Side-chain swaps in a nanobody directed at inosine-5'-monophosphate dehydrogenase

The target is inosine-5'-monophosphate dehydrogenase from Planctomycetota, possibly a single domain of it: MDFQLSLSSESVGATQPDPPLATTPDEPLANVLGLLRAQKQAAVMICEGPQLVGIFTERDALKLLAAGSDLSAPVSSAMSTDLMTIAKDTTVGAAIRLMSEGGYRHLPVVDGDRSPSGVVAVRGIVHYLVEHFPDAVYTQSPSGDRPHAEREGA

The starting nanobody, numbered sequentially along its chain, is: DVQLVESGGGLVQPGGSLRLSCAASGRTSGLAAMGWFRQAPGKAREFVVAIDILGVTNDAVSLEGRFTISRDNAKNTVYLQINSLRPEDTAVYYCASSTTLDSETPGRPSEYSYWGQGTLVTVSS

The predicted pose of the binder on its target:
Amino acid sequence: MDFQLSLSSESVGATQPDPPLATTPDEPLANVLGLLRAQKQAAVMICEGPQLVGIFTERDALKLLAAGSDLSAPVSSAMSTDLMTIAKDTTVGAAIRLMSEGGYRHLPVVDGDRSPSGVVAVRGIVHYLVEHFPDAVYTQSPSGDRPHAEREGA
Amino acid sequence: DVQLVESGGGLVQPGGSLRLSCAASGRTSGLAAMGWFRQAPGKAREFVVAIDILGVTNDAVSLEGRFTISRDNAKNTVYLQINSLRPEDTAVYYCASSTTLDSETPGRPSEYSYWGQGTLVTVSS
């Protein structure tokens, strides 16, 4: 299947989005930083009941640490509220365009009741592409046309 | 939250044209799609047309291209141009928006989180 066609037909669900790591708006920033470290995830979703209201990322964490911010403050004081979400069936191509054109590095995945079911990050898409389309990732047209990996034998 | 306000409805004669507007206000930075539905008296709400944040449009095939959506991103406003109006186009037209970019179901009302109050279009001689 052609690489460009695969981007338009493959869903973000196939990229194995990160599991939802969620907390509440009143959670202290120190605890949220601990969640990011402990779970090795790029983002924490902030929910009021079942509803996603914000996201707190590693980039947000770096900004707080560089500024020497008060980590006893609630995460609601520092979370991102300009949320753009995607569905599990959103195509990989659409997610890439949204990240690239909209400047989103993390896209929460929501189900039909708008509850978070996962998070797609740039690195997760890159890992998916490397694993499933290695020729498209490592081979560029200026390096010559080598369409057959099997010809690369030992 | 997002608030949607439609305008531009009214009485028109068959064969005429009408342009509806829908202005979005509030937390508009997360709007993944905006679209139009309509509901004639005694009928179910019917999908008309939608446009997503990536500029992809989807319209109901049965409407034969007479309905065109456009978006003014600077004003957070979408427009519905209705041409060659017919009496069966008489309906309340609703603007709707979604905060989730979904490539498969733009015509399902359940995919839209916010709805306007509607604007009435009446086509009669």
């Amino acid at each position: 299947m052609d690489f460009q066609l695969s981007l338009s037909s493959e869903s973000v669900g196939a990229t194995q989005p990160d599991p939802p790591l969620a907390t509440t708006p009143d959670e202290p920033l120190a605890n949220v930083l601990g969640l990011l470290r402990a779970q090795k995830q790029a983002a924490v979703m902030i929910c009021e009941g079942p509803q996603l209201v914000g996201i707190f990322t590693e980039r947000d964490a770096l900004k707080l640490l560089a500024a020497g911010s008060d980590l006893s403050a609630p995460v609601s004081s520092a979370m991102s509220t300009d949320l753009m979400t995607i569905a599990k069936d959103t195509t990989v191509g659409a997610a890439i365009r949204l990240m690239s054109e909209g400047g989103y590095r993390h896209l929460p995945v929501v189900d039909g009741d708008r509850s978070p079911s996962g998070v797609v990050a740039v690195r997760g898409i890159v890992h998916y592409l490397v694993e499933h389309f290695p020729d498209a990732v490592y081979t560029q047209s200026p390096s010559g046309d080598r369409p057959h990996a099997e010809r690369e034998g030992a | 939250d997002v608030q949607l306000v439609e305008s531009g409805g009214g009485l028109v004669q068959p064969g005429g044209s009408l342009r509806l507007s829908c202005a979005a206000s509030g937390r508009t930075s997360g709007l993944a799609a905006m679209g139009w539905f309509r509901q004639a008296p005694g009928k179910a709400r019917e999908f008309v047309v939608a446009i997503d944040i990536l500029g992809v449009t989807n319209d109901a095939v049965s409407l034969e291209g007479r309905f065109t959506i456009s978006r003014d991103n600077a004003k957070n406003t979408v427009y519905l141009q209705i041409n060659s109006l017919r009496p069966e186009d008489t309906a309340v037209y609703y603007c709707a928006s979604s905060t989730t970019l979904d490539s498969e179901t733009p015509g399902r009302p359940s995919e839209y989180s916010y709805w306007g109050q509607g604007t009435l279009v009446t086509v009669s001689s």

All structures and binding effects described here come from computation, not measurement.

The first candidate, Leu31Tyr/Thr99Asn, probably sinks far below the starting design in affinity. In the starting nanobody, Leu31 of CDR1 only grazes target Met84, while the backbone of Thr99 in CDR3 hydrogen-bonds to target Thr85. The variant cannot be placed reliably on the target. The bulky tyrosine may crowd the surface around Met84, although this pair cannot separate the two effects.

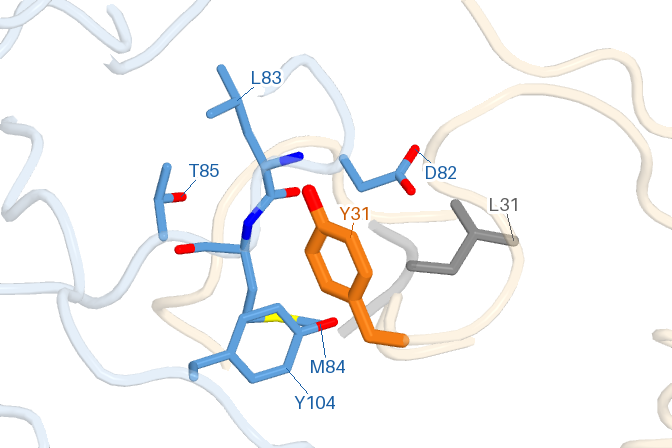
Leu31Tyr laid onto the earlier pose near target Met84 and Thr85, with the old side chain gray, the new one orange and target residues blue. In every panel, a dashed line is a polar contact in that particular model; the text goes by what most predictions agree on, which may be fewer bonds.

Ser29Gly is predicted to bind better than the starting design and becomes the current lead. The CDR1 serine lies against target Asp82 and hydrogen-bonds to it, whereas the glycine makes a backbone hydrogen bond to target Tyr104. Losing the side chain plausibly lets the loop settle closer to the target.

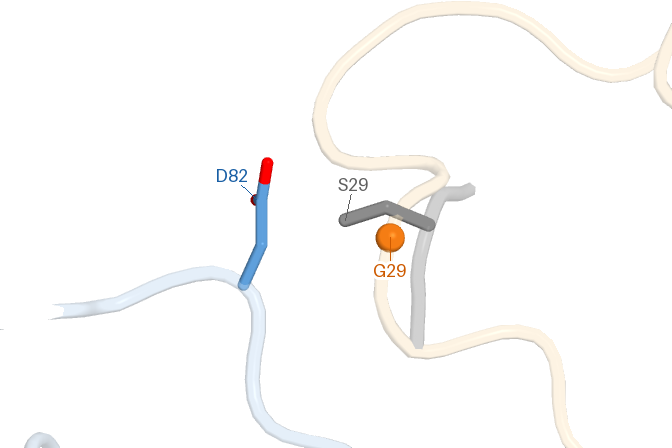
Ser29Gly beside target Asp82.

After Leu101Phe/Ser113Asp, the binder is expected to hold the target more tightly than the current lead does, and both CDR3 swaps are carried forward. Phe101 keeps the leucine's backbone pairing with target Thr85 and Ala87. It loses a hydrogen bond to Thr90 but extends the packing from Leu98 to Ile86, Thr90 and Ala94, as suits a large ring in a mostly nonpolar pocket. Asp113 forms a salt bridge with target Arg114, where the serine had no lasting contact. Elsewhere, binder Gly29 gains a backbone bond to Asp82, Thr99 loses a bond to Arg114, and Thr100 stops packing against Thr85. Either swap could account for the gain.

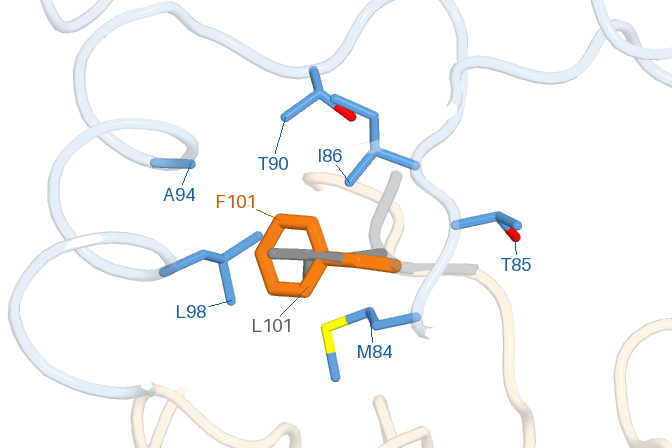
Leu101Phe among target Ile86, Thr90, Ala94 and Leu98.

The affinity of Gly30Ser/Phe101Asp probably falls far below that of the current lead. Binder Gly30 brushes target Asp82, Leu83, Met84 and Tyr104, and Phe101 occupies the pocket, but the variant has no dependable pose. Burying a carboxylate among nonpolar residues is likely to be costly, and the serine may also obstruct CDR1.

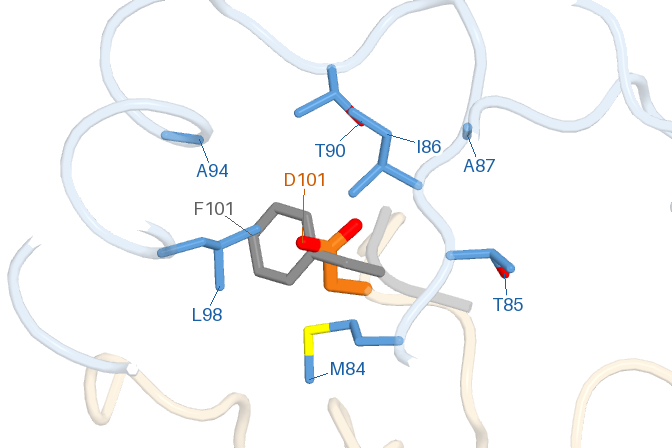
Phe101Asp laid onto the earlier pose among target Ile86, Thr90, Ala94 and Leu98.

Val56Ser/Asn58Lys/Ser98Leu/Pro109Glu is computed to bind better than the current lead and replaces it. Of the original residues, two in CDR2 and two in CDR3, only Ser98 reaches the target, lightly touching Arg114. None of the replacements makes a persistent contact, though binder Arg27 gains a hydrogen bond to target Thr81. The benefit may be indirect, through loop shape, and cannot be assigned to one swap.

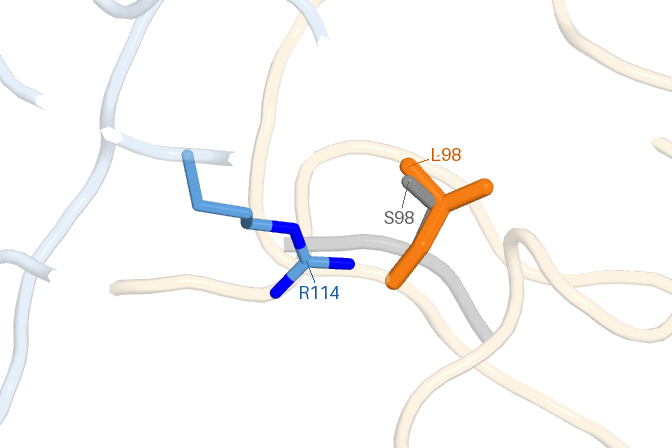
Ser98Leu near target Arg114.

After Glu104Ser/Pro106Ala, the binder is predicted to hold on far more loosely than the current lead does. Neither CDR3 residue is in regular contact with the target in the lead, yet the variant yields no trustworthy pose. The contacts do not explain this result.

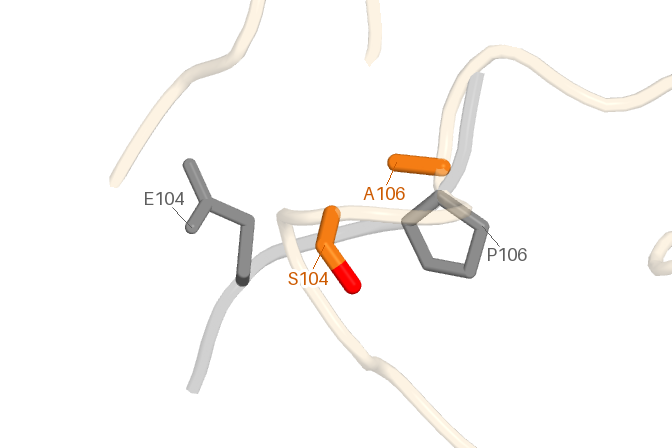
Glu104Ser/Pro106Ala laid onto the earlier pose, with no target residue close enough to be drawn.

With Gly107Thr, affinity probably stays level with the current lead, which is retained. Neither glycine nor threonine engages the target from this part of CDR3, and the loop appears to accommodate the branched side chain.

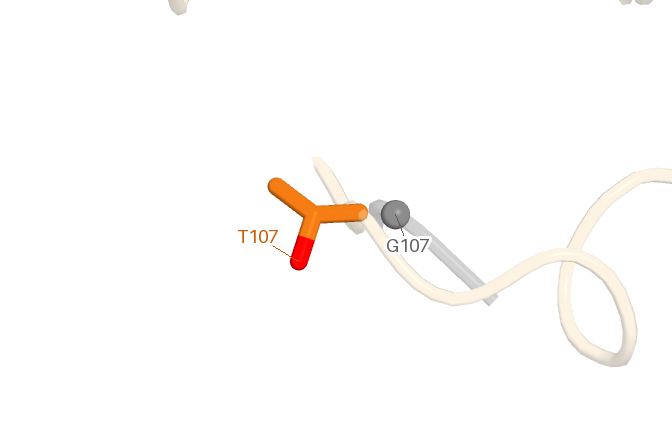
Gly107Thr, with no target residue close enough to be drawn.

Thr105Ala/Pro106Ala is modelled as roughly equivalent to the current lead and is not adopted. Both CDR3 positions stay clear of the target, while binder Glu111 gains a salt bridge to target Arg114 and Thr100 loses its packing against target Val110. Since Pro106Ala is tolerated here, the earlier loss with Glu104Ser/Pro106Ala more likely stems from Glu104Ser or from that combination.

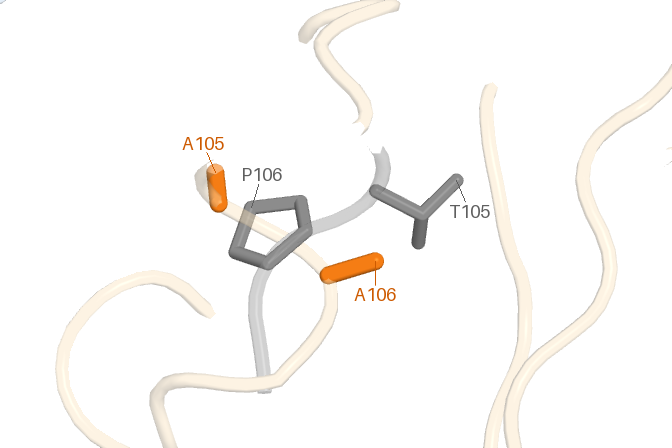
Thr105Ala/Pro106Ala with the old binder laid onto the new pose and no target residue close enough to be drawn.

After Thr100Ile, the binder is expected to grip the target far more weakly than the current lead does. This CDR3 threonine hydrogen-bonds to target Thr85 and rests against Ile86 and Val110, whereas the variant finds no reliable placement. Isoleucine keeps the branching but trades the hydroxyl for a larger hydrocarbon group, so the site seems to need a compact hydrogen-bonding residue.

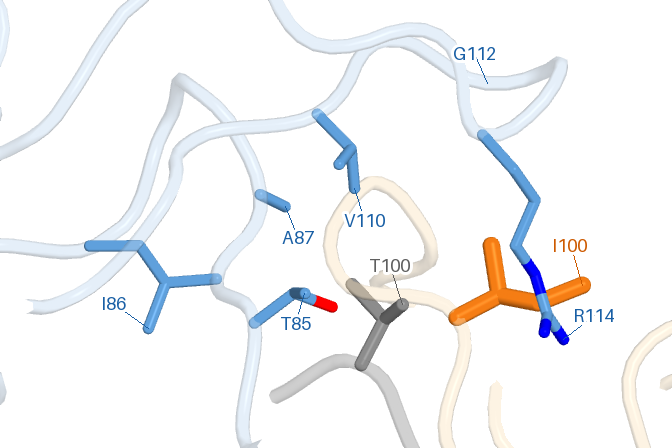
Thr100Ile laid onto the earlier pose near target Thr85, Ile86 and Val110.

Ile53Leu probably drops far below the current lead in affinity. Ile53 of CDR2 lies against target Met84, and with leucine the binding pose becomes uncertain. The two residues are isomers, which suggests that the position of the branch matters, either for the fit against methionine or for the shape of the loop.

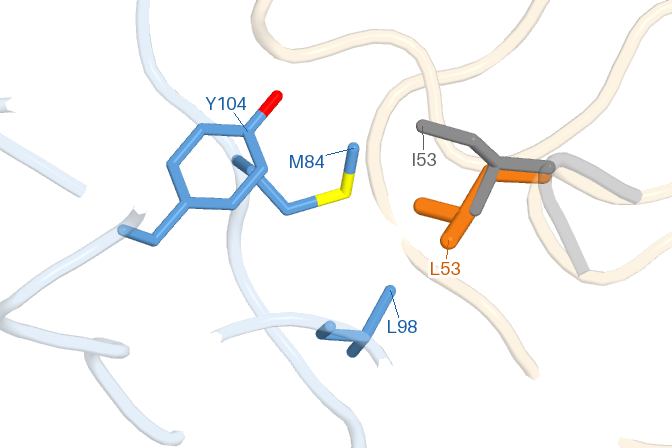
Ile53Leu laid onto the earlier pose near target Met84, Leu98 and Tyr104.

Ala32Leu is predicted to bind far worse than the current lead. The methyl group of this CDR1 alanine also meets target Met84, and no convincing complex emerges with leucine. A nonpolar residue suits methionine chemically, so lack of room is the likelier cause.

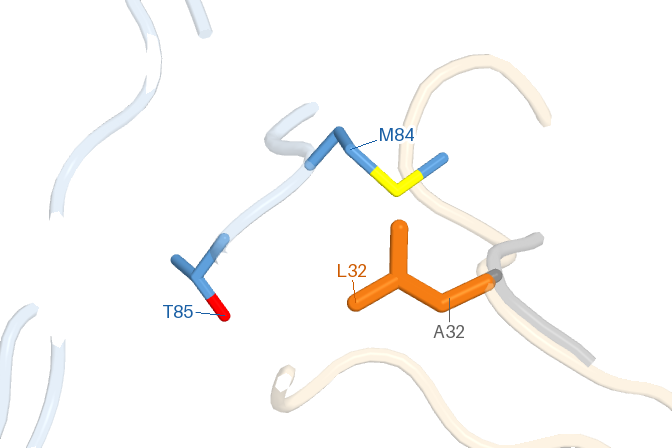
Ala32Leu laid onto the earlier pose beside target Met84 and Thr85.

After Gly29Ile, the modelled hold on the target is far looser than that of the current lead. The backbone of binder Gly29 hydrogen-bonds to target Asp82 and Tyr104, but the variant has no well-defined pose. Together with the gain from Ser29Gly, this implies that the turn needs the small size or backbone freedom of glycine.

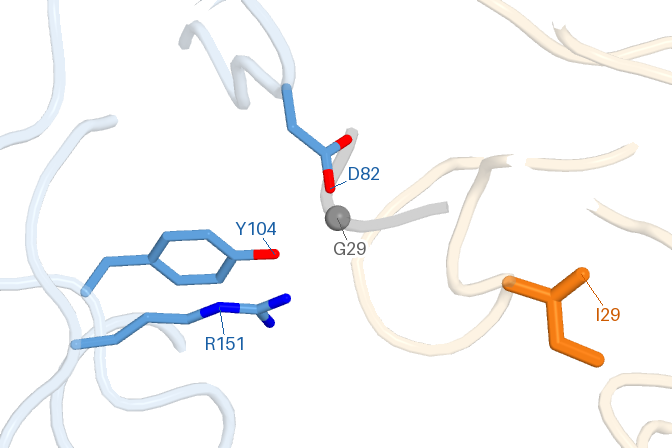
Gly29Ile laid onto the earlier pose near target Asp82, Tyr104 and Arg151.

The affinity of Phe101Leu/Ser103Gly probably lies far below that of the current lead. Binder Leu101 preserves the backbone pairing and regains the bond to target Thr90, but packs only against Leu98, giving up the wider reach of the ring. Gly103 loses the serine's slight contact with target Asp89. Binder Leu54 and Asp102 also stop packing against Leu98 and Ala87, respectively, although Thr100 again packs against Thr85. An underfilled pocket is a reasonable explanation, but the glycine may contribute by loosening CDR3.

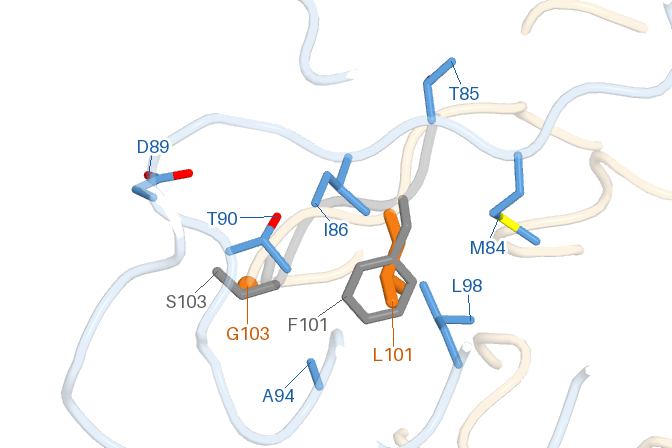
Phe101Leu/Ser103Gly near target Ile86, Asp89, Thr90, Ala94 and Leu98.

Gly29Asp/Ala32Leu/Thr99Ser/Asp113Met is computed to bind far worse than the current lead, and gives no credible pose. In the lead, these binder positions engage target Asp82 and Tyr104 (Gly29), Met84 (Ala32), Thr85 and Arg114 (Thr99), and Arg114 again (Asp113). Ala32Leu causes a large predicted loss by itself, so little can be concluded about the others, though Asp29 would bring like charge near Asp82 and Met113 cannot form a salt bridge.

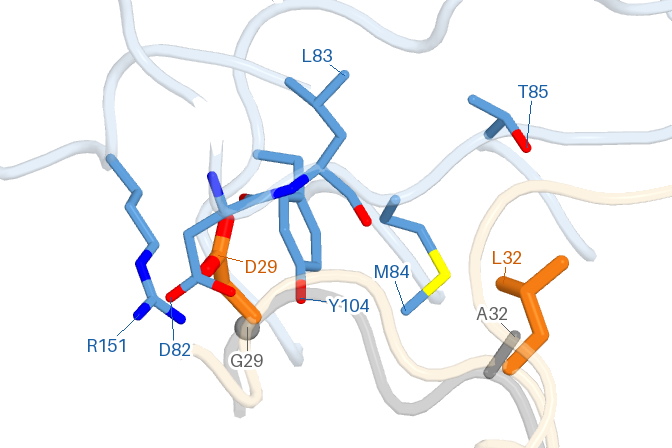
Gly29Asp/Ala32Leu laid onto the earlier pose near target Asp82, Met84 and Tyr104.

After Leu54Tyr/Asp102Ser, the binder is predicted to hold the target far more loosely than the current lead does. Leu54 of CDR2 sits against the target helix at Ala94, Arg97 and Leu98, with a backbone bond to Arg97. Tyrosine still packs against Arg97 and Leu98 and hydrogen-bonds to their backbone, but loses Ala94. Ser102 removes a like charge near target Asp89, yet gives up the aspartate's packing against Ala87. Binder Phe101 and Ser103 gain hydrogen bonds to Thr90 and Asp89, while Ile53 stops packing against Met84 and Phe101 against Ile86. The new polar contacts apparently do not compensate for the poorer nonpolar fit, whichever swap is responsible.

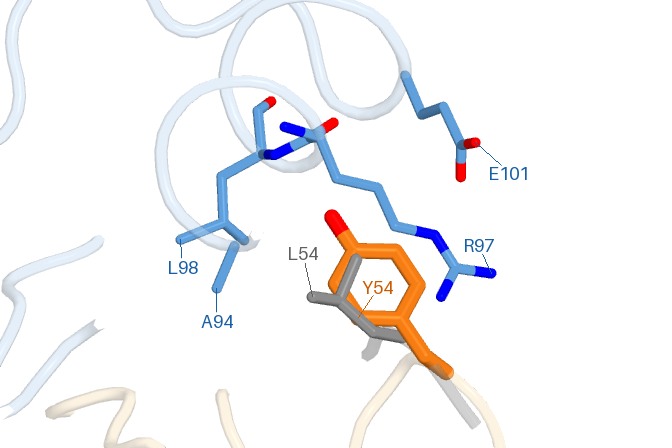
Leu54Tyr beside target Ala94, Arg97, Leu98 and Glu101.

Gly30Tyr/Thr100Glu probably sinks far below the current lead in affinity, with no secure pose. In the lead, the backbone of binder Gly30 bonds to target Asp82, and Thr100 joins Thr85, Ile86 and Val110. Tyrosine may crowd CDR1, and glutamate puts a long, charged chain where isoleucine was already unfavorable, so either could be at fault.

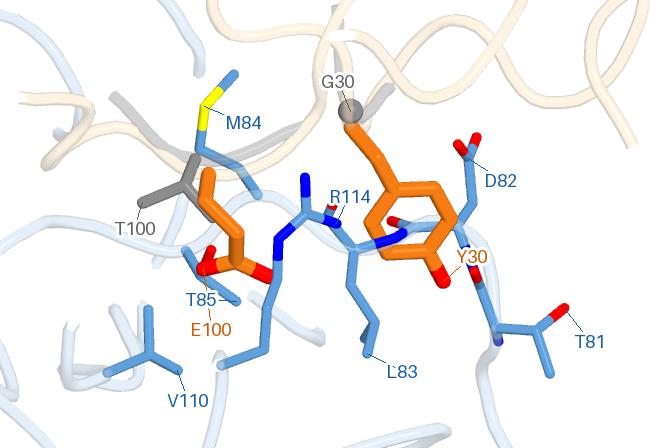
Gly30Tyr/Thr100Glu laid onto the earlier pose near target Asp82, Thr85 and Val110.

Thr99Asn is predicted to be about equivalent to the current lead, which stays in place. Binder Asn99 keeps the backbone bonds to target Thr85 but loses the threonine's hydrogen bond to Arg114, and binder Arg27 no longer packs against Thr81. This position thus seems to act mainly through its backbone. The result also points to Leu31Tyr as the likelier problem in the first candidate, although the background differs.

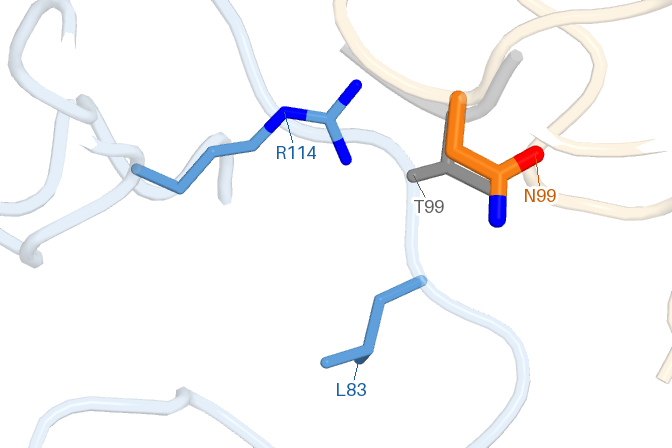
Thr99Asn near target Leu83 and Arg114.

The best design overall carries Ser29Gly/Val56Ser/Asn58Lys/Ser98Leu/Leu101Phe/Pro109Glu/Ser113Asp. It is predicted to bind far better than the starting nanobody, with moderate confidence in the modelled interface.

Its sequence is: DVQLVESGGGLVQPGGSLRLSCAASGRTGGLAAMGWFRQAPGKAREFVVAIDILGSTKDAVSLEGRFTISRDNAKNTVYLQINSLRPEDTAVYYCASLTTFDSETPGRESEYDYWGQGTLVTVSS

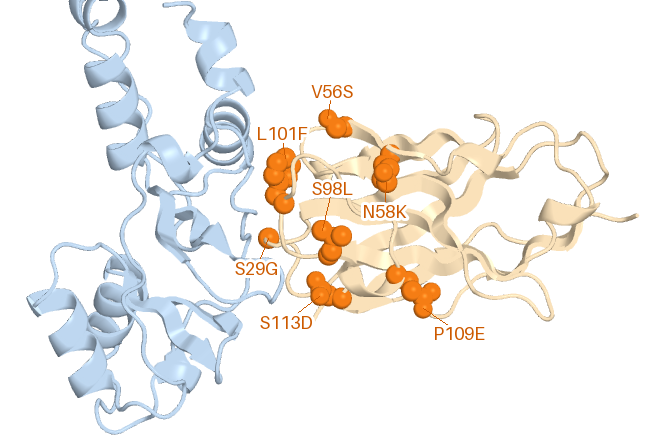
The final complex, with the target pale blue, the binder pale orange and side chains that differ from the start as orange spheres.

On this target, the predictions favor a CDR3 whose backbone pairs with target Thr85 and Ala87 through binder positions 99 and 101. Position 100 suits a compact, hydroxyl-bearing threonine. Position 101 appears to prefer phenylalanine in the pocket of target Ile86, Thr90, Ala94 and Leu98, and aspartate at 113 complements target Arg114, though neither was tested alone. In CDR1, the favored arrangement is glycine at 29 and probably 30, presenting backbone to target Asp82 and Tyr104. Binder Ala32 and Ile53 fit against target Met84, and Leu54 covers the helix. The predictions argue against added bulk at binder positions 29 to 32, altered branching at 53 and loss of the threonine at 100, and more tentatively against a smaller or charged residue at 101 or replacement of Glu104. The swaps tried at 105 to 107 and asparagine at 99 can be tolerated, but bring no predicted gain.